Interviewer: What surface of the target does the binder cover?

Designer: A patch of helices and loops, mixing hydrophobic and charged side chains, on a GP-PDE domain-containing protein from Fusarium. Every structure and outcome here is a computed estimate, not a measurement.

Interviewer: The target sequence is: MNYSEYIADPYRQCAIVAHRGLWKEAPENNLLSIRRAIKAGYNIIEIDVRRTADREFVLLHDITLDRMTGVDRKPEELTLRELISLPLRNRDGGPNNLFTEEKLPSLRGVFELTRNKIYIHLDIKHRHVIPEVLAYAQKMSIEKQVDFWADLKTVDDLAWINANITIHDVPFIARTHLENEDWREQTKLALELKPLICEASFQSISQVNSIKQHFHDARITLWVNTG

The starting nanobody is: QVQLQESGGGLVQAGGSLRLSCAASGRTFGLNPMGWYRQAPGKERELVATIAFFGLTIYADSVRGRFTIARDNAKNTVYLQMNSLNPEDTAVYYCNANLPYYYSGESDNYWGQGTQVTVSS

Backbone model:
Amino acid sequence: MNYSEYIADPYRQCAIVAHRGLWKEAPENNLLSIRRAIKAGYNIIEIDVRRTADREFVLLHDITLDRMTGVDRKPEELTLRELISLPLRNRDGGPNNLFTEEKLPSLRGVFELTRNKIYIHLDIKHRHVIPEVLAYAQKMSIEKQVDFWADLKTVDDLAWINANITIHDVPFIARTHLENEDWREQTKLALELKPLICEASFQSISQVNSIKQHFHDARITLWVNTG
Amino acid sequence: QVQLQESGGGLVQAGGSLRLSCAASGRTFGLNPMGWYRQAPGKERELVATIAFFGLTIYADSVRGRFTIARDNAKNTVYLQMNSLNPEDTAVYYCNANLPYYYSGESDNYWGQGTQVTVSS
Repeated sequence: MNYSEYIADPYRQCAIVAHRGLWKEAPENNLLSIRRAIKAGYNIIEIDVRRTADREFVLLHDITLDRMTGVDRKPEELTLRELISLPLRNRDGGPNNLFTEEKLPSLRGVFELTRNKIYIHLDIKHRHVIPEVLAYAQKMSIEKQVDFWADLKTVDDLAWINANITIHDVPFIARTHLENEDWREQTKLALELKPLICEASFQSISQVNSIKQHFHDARITLWVNTG
Repeated sequence: QVQLQESGGGLVQAGGSLRLSCAASGRTFGLNPMGWYRQAPGKERELVATIAFFGLTIYADSVRGRFTIARDNAKNTVYLQMNSLNPEDTAVYYCNANLPYYYSGESDNYWGQGTQVTVSS
């Protein structure tokens, strides 16, 4: 069952997402935490992706490597070889978590580990990197198991998404900001695009309730992030 | 095949200094990260410091400012200068060479036999 079929299944149980993997006793965004999420029966893992200086991909949430490795550098400044040698602090990092023997993972290693085992929500930190990661996922034949997301705020965003993402017929998540003044225009764009999933950010649940029926009628799954 | 030989351990009084050395032999390790780990009795092995081929260093927070790691790539040797030692630094210190597999994110780790460091109060 590919990702789109899973999301569309009317008998699907509520999906459980492992944010940065299952990192209770492992580093976040790491092969061990991902392996544990698979074994624990999670449906989806969320991982954070950044590009290296030599146009490879690694997992990292923050702008710099500091929280997870103690190195005050950006991953975009280092090569893949330099990055995958870095030991990671346990859990969510910081100076109060000891270093582990786990290393910062490449996206390639993650794709090999997860193939045919779990769905992947790819949080690609810079939008311009998405086409490169998409091409990479296609080369590895995993593009039907992963999703791609982008903010959908303007007509220019819609045009960009269509030209770079939806043309490839891959699972796509549009993110809308219901807390913004222009939320009605963002909603209109999402209804035009008809993504598989719309992830909504909001200040109150009433904002979500105001769009639920429109999205249901358009067969758009509404995704809410509790935290 | 890779072999790691540590030297420089011993007994020292609190506040003292020691310098550990680790020489790596083998054909494939000139470009790989090297480092030091330690294991005190009843505790898990923990990172002390690592140094990449290009010089990037990582220190455990417990030793930052007191310990300095350096490498001589021509000799495939890594050094750990340990200053302001305290009894909590007492452990077996292991040299490590890490050989990452680019593809999977896995790696092979090679370890020395260890050298005892004992800091008396």

How do they meet?

Designer: Numbering each chain sequentially, the binder's Leu47 and Ile58 rest against the target's Pro87 and Phe99. Its Asp61 and Glu106 form salt bridges with the target's Arg89 and Arg35.

Interviewer: What does the first trial, L31I+N32D in CDR1, do?

Designer: It is predicted to strengthen binding greatly and becomes the running best. The binder's Asn32 only grazes the target's Arg81, whereas negatively charged Asp32 forms a salt bridge with it. Binder residue 31 grazes that arginine either way. The bridge may explain the gain, but the swaps arrive together.

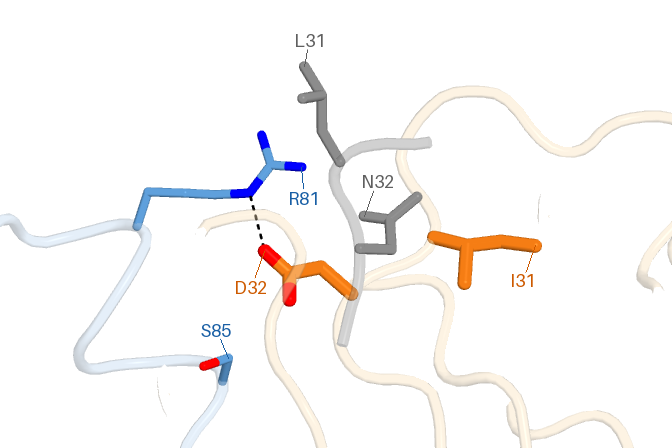
L31I+N32D near the target's Arg81 and Ser85, with old side chains gray, new ones orange and target residues blue. Here and below, any dashes link polar atoms that lie close in one sampled model; the text goes by what most predictions agree on, which may be fewer bonds.

Interviewer: And I58Q+Y102V, in CDR2 and CDR3?

Designer: The pair is computed to be unfavorable. The binder's Ile58 packs against the target's Thr69, Leu86, Pro87 and Phe99. Gln58 hydrogen-bonds to the Thr69 and Pro87 backbones but loses Leu86. Binder Val102 keeps the tyrosine's contact with target Ile84. Either swap could be responsible.

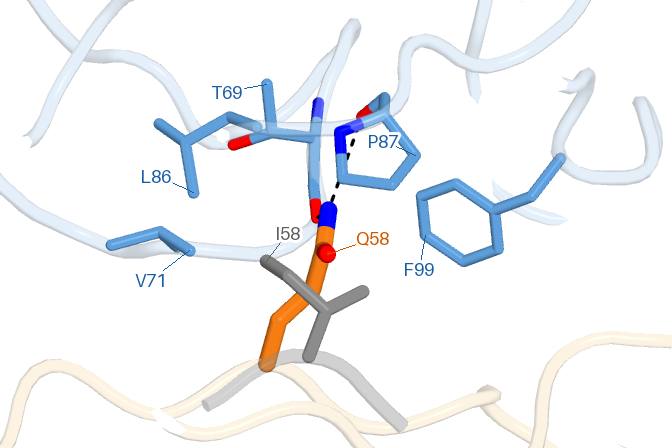
I58Q with the target's Thr69, Val71, Leu86, Pro87 and Phe99.

Interviewer: What about Y103N in CDR3?

Designer: It is predicted to be advantageous and joins the running best. The binder's Tyr103 lies against the target's Arg108, while Asn103 just brushes Arg108 and Glu112. A small polar residue may suit this charged spot, though the contacts don't explain the gain.

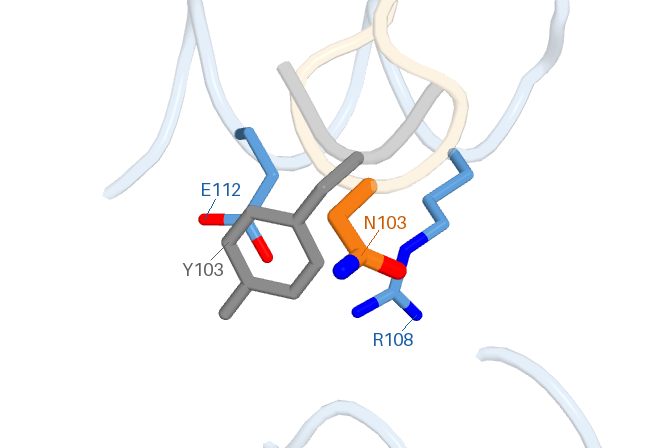
Y103N with the target's Arg108 and Glu112.

Interviewer: How does G105T, in the same loop, fare?

Designer: It is predicted to be severely damaging. Both residues skim the target's Leu31 and Gly109, but the binder's Glu106 loses its bridge to target Arg35. Perhaps the loop needs glycine's backbone freedom.

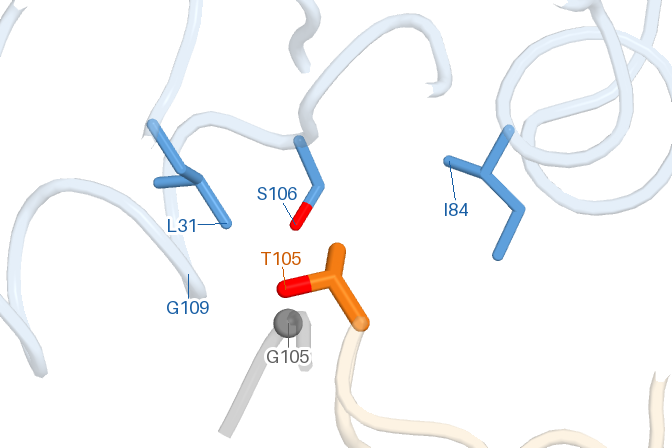
G105T with the target's Leu31, Ile84, Ser106 and Gly109.

Interviewer: What happens with P33T+I58K, in CDR1 and CDR2?

Designer: Together they are predicted to weaken binding sharply. The binder's Pro33 ordinarily sits against the target's Ser85 and Lys103, but this variant has no reliable placement. Putting lysine into Ile58's largely hydrophobic site could be costly, though this trial cannot separate the swaps.

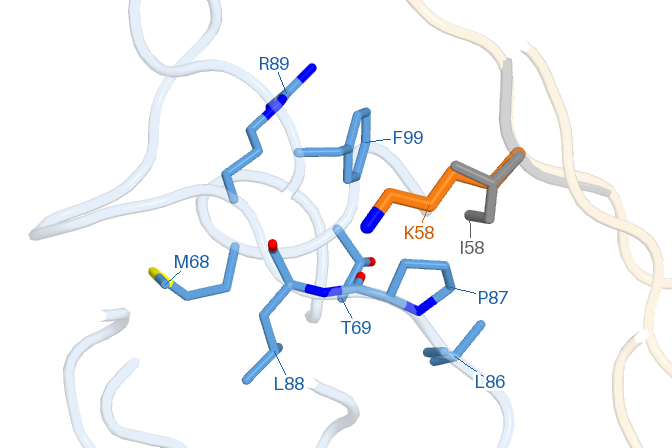
I58K overlaid on the earlier pose, near the target's Leu86, Pro87 and Phe99.

Interviewer: And I31L, restoring the original leucine?

Designer: That is predicted to be tolerated, with essentially no change, so Ile31 stays. Binder Leu31 loses the faint touch on target Arg81 at no apparent cost, which points to Asp32 as the source of the first trial's gain.

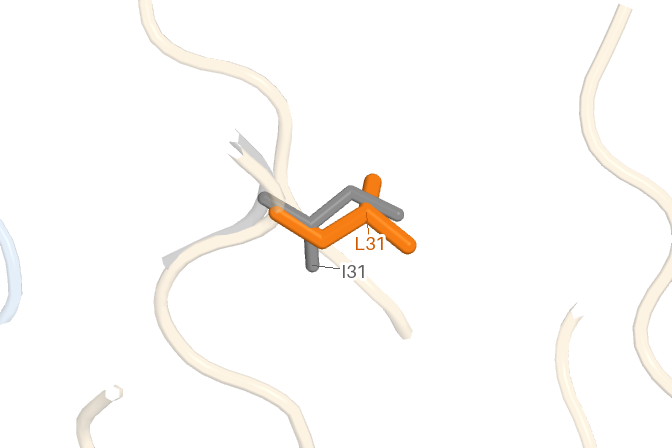
I31L, with no target residue close enough to draw.

Interviewer: What does S104N do in CDR3?

Designer: It is computed to be unfavorable. The binder's Ser104 lightly touches the target's Gly109 and Glu112, and Asn104 reaches only Glu112. Such faint contacts offer little explanation.

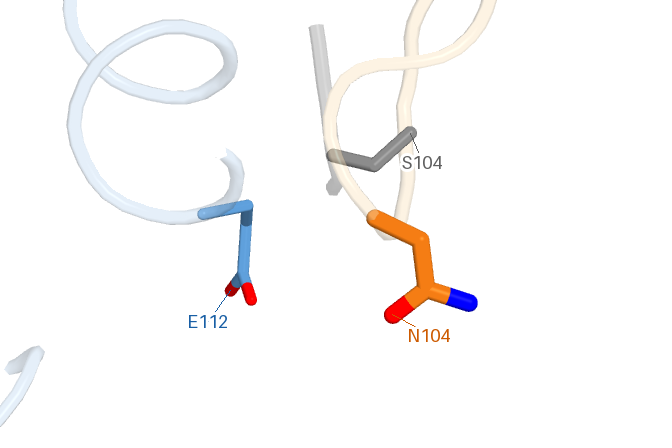
S104N near the target's Glu112, with the old binder overlaid on the new pose.

Interviewer: How about D32L?

Designer: Binding is predicted to weaken greatly. Uncharged Leu32 gives up the binder's salt bridge to target Arg81 and finds no stable partner. New contacts elsewhere, including binder Tyr37 hydrogen-bonding to target Lys103, apparently cannot compensate.

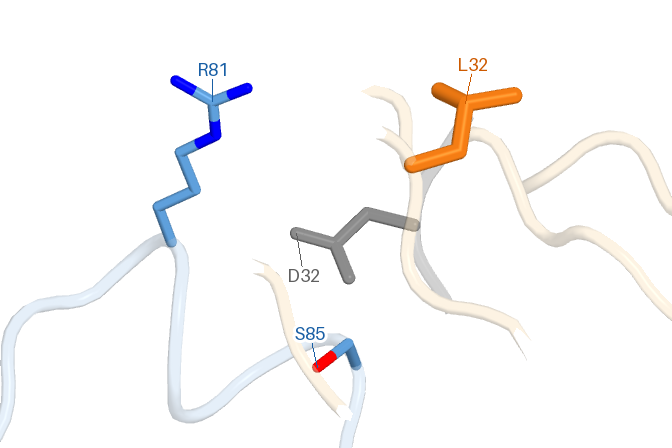
D32L with the target's Arg81 and Ser85.

Interviewer: And N98D+S104A, both in CDR3?

Designer: The combination is predicted to be damaging. Binder Asp98 turns a glancing contact with target Lys103 into a salt bridge, but binder Ala104 loses touch with target Gly109, and the binder's Asp61 loses its bridge to Arg89. Neither swap is isolated, yet adding a bridge clearly guarantees nothing.

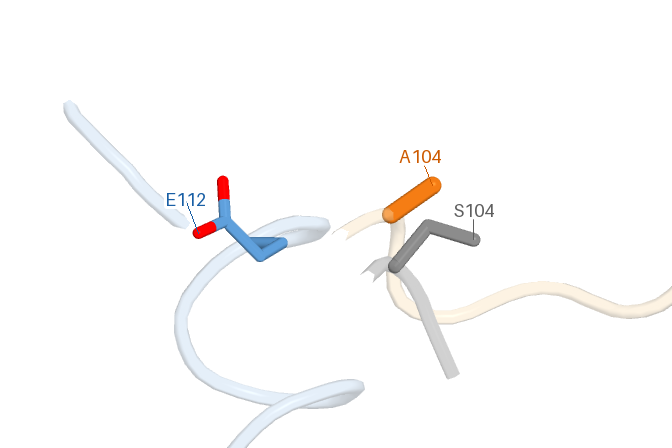
S104A beside the target's Glu112.

Interviewer: What does N103F bring?

Designer: It is computed to be unfavorable. Binder Phe103 settles against target Arg108, as tyrosine does, replacing asparagine's light contacts. Both rings trail asparagine, suggesting that aromatic bulk is unhelpful here.

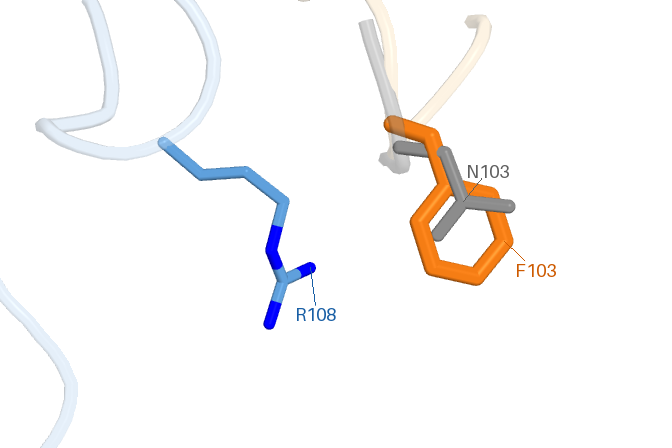
N103F beside the target's Arg108.

Interviewer: What about I58F?

Designer: It is predicted to be highly damaging, and the complex has no dependable arrangement. Phenylalanine is hydrophobic too, but its ring may not fit where the binder's Ile58 nestles among the target's Leu86, Pro87 and Phe99.

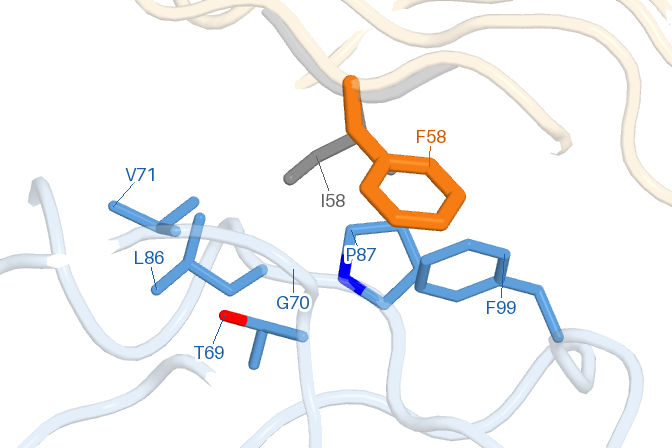
I58F overlaid on the earlier pose, near the target's Thr69, Leu86, Pro87 and Phe99.

Interviewer: And P33T alone?

Designer: It is predicted to weaken binding. Binder Thr33 trades proline's packing on target Ser85 and Lys103 for a hydrogen bond to the Ser85 backbone, apparently a poor exchange. It does keep a defined pose, implicating Lys58 in the larger setback of P33T+I58K.

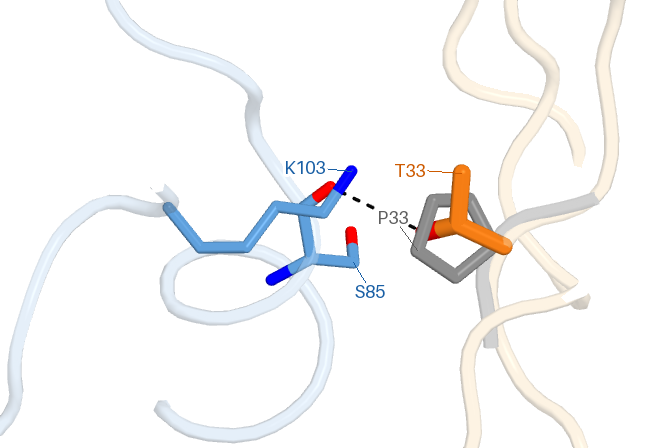
P33T with the target's Ser85 and Lys103.

Interviewer: How does Y102R turn out?

Designer: The swap is computed to be unfavorable. The binder's Tyr102 covers target Ile84, whereas Arg102 only skirts target Arg108. Lost hydrophobic packing and a nearby like charge may outweigh new backbone hydrogen bonds from binder residues 103 and 104 to target Ser106.

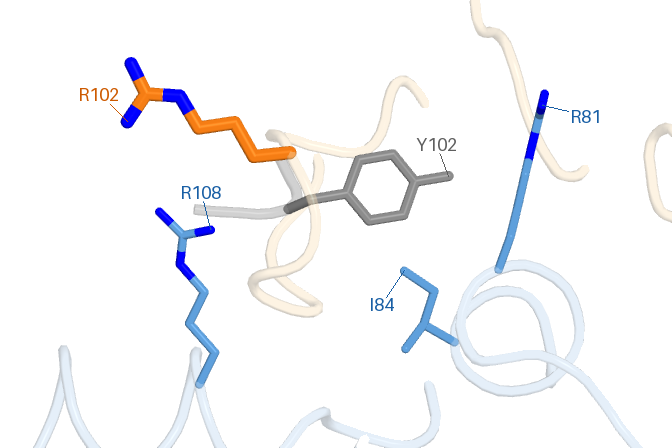
Y102R with the target's Arg81, Ile84 and Arg108.

Interviewer: What about P33K?

Designer: It is predicted to weaken binding drastically, leaving no trustworthy pose. Where the binder had a compact proline, a long positive side chain might crowd the site or be repelled by the target's Arg81 and Lys103.

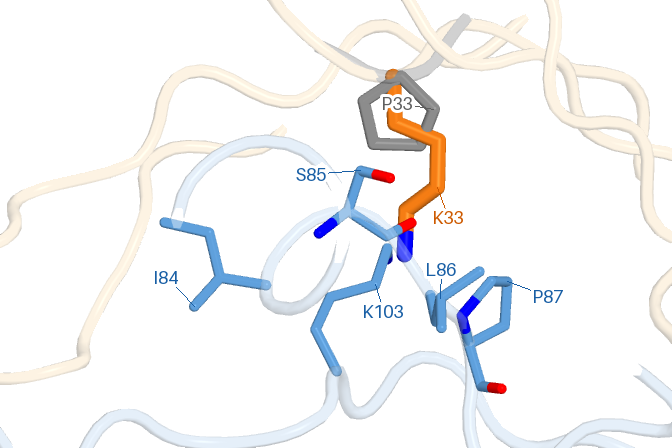
P33K overlaid on the earlier pose, near the target's Ser85 and Lys103.

Interviewer: And I31L+D32G?

Designer: This pair is computed to be strongly unfavorable. Binder residue 31 still grazes target Arg81, but Gly32 has no side chain to bridge to it. Since I31L alone is neutral, losing the aspartate is the likely cause.

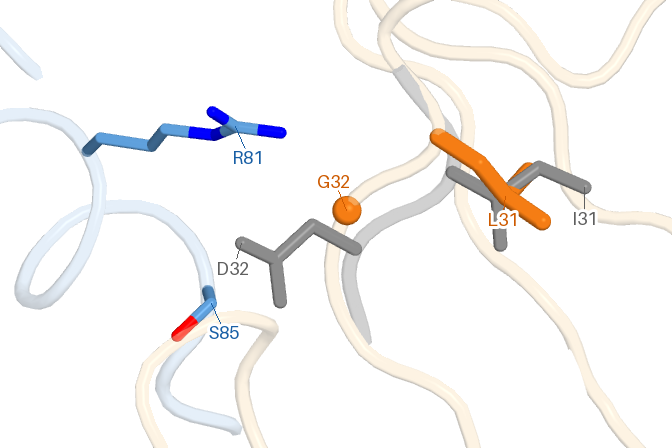
I31L+D32G with the target's Arg81 and Ser85.

Interviewer: What does P33D do?

Designer: It is predicted to strengthen binding and becomes the running best. Binder Asp33 loses proline's contact with target Lys103, but keeps packing on Ser85, hydrogen-bonds to it, and takes over the Arg81 salt bridge from Asp32. The binder's Ile31 backbone also hydrogen-bonds to Arg81. Charge probably matters, since neither threonine nor lysine helps here.

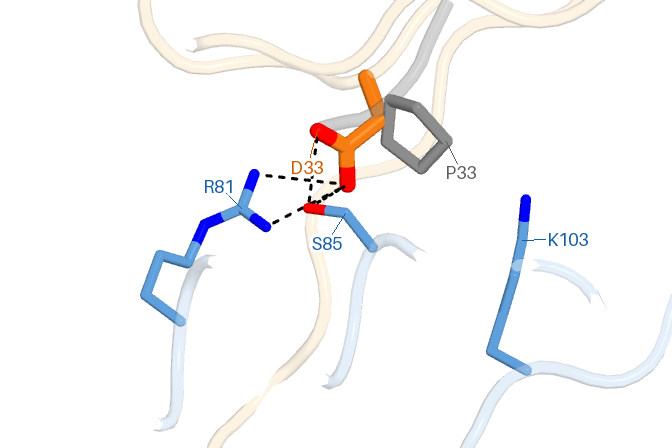
P33D with the target's Arg81, Ser85 and Lys103.

Interviewer: Which design comes out best overall?

Designer: That one, carrying L31I+N32D+P33D+Y103N. It has a confidently modelled interface and is predicted to bind far more strongly than the start.

Its sequence is: QVQLQESGGGLVQAGGSLRLSCAASGRTFGIDDMGWYRQAPGKERELVATIAFFGLTIYADSVRGRFTIARDNAKNTVYLQMNSLNPEDTAVYYCNANLPYYNSGESDNYWGQGTQVTVSS

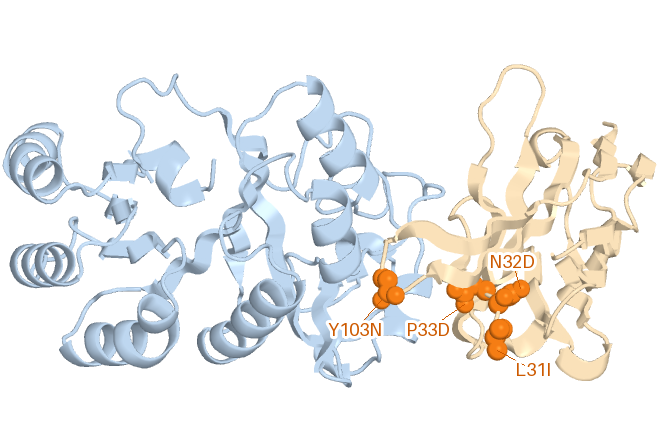
The final complex, with the target pale blue, the binder pale orange and changed side chains as orange spheres.

Interviewer: So what does this target want from a binder?

Designer: The predictions favor an acidic CDR1 facing the target's Arg81, with aspartates at binder positions 32 and 33, although only Asp33 makes the final bridge. They favor Ile58 against the target's Val71, Pro87 and Phe99, and Tyr102 against Ile84. Elsewhere in CDR3, they prefer small residues: Asn103, Ser104 and Gly105.

The binder's Leu47 on Pro87 and Phe99, Phe53 and Phe54 on Glu82, and bridges from Arg45 to Glu101 and Asp61 to Arg89 also support the modelled interface, but no trial varies them.

The predictions argue against positive charge at binder positions 33 and 102, an aromatic ring at 58 or 103, probably lysine at 58, and removing the acid that pairs with Arg81.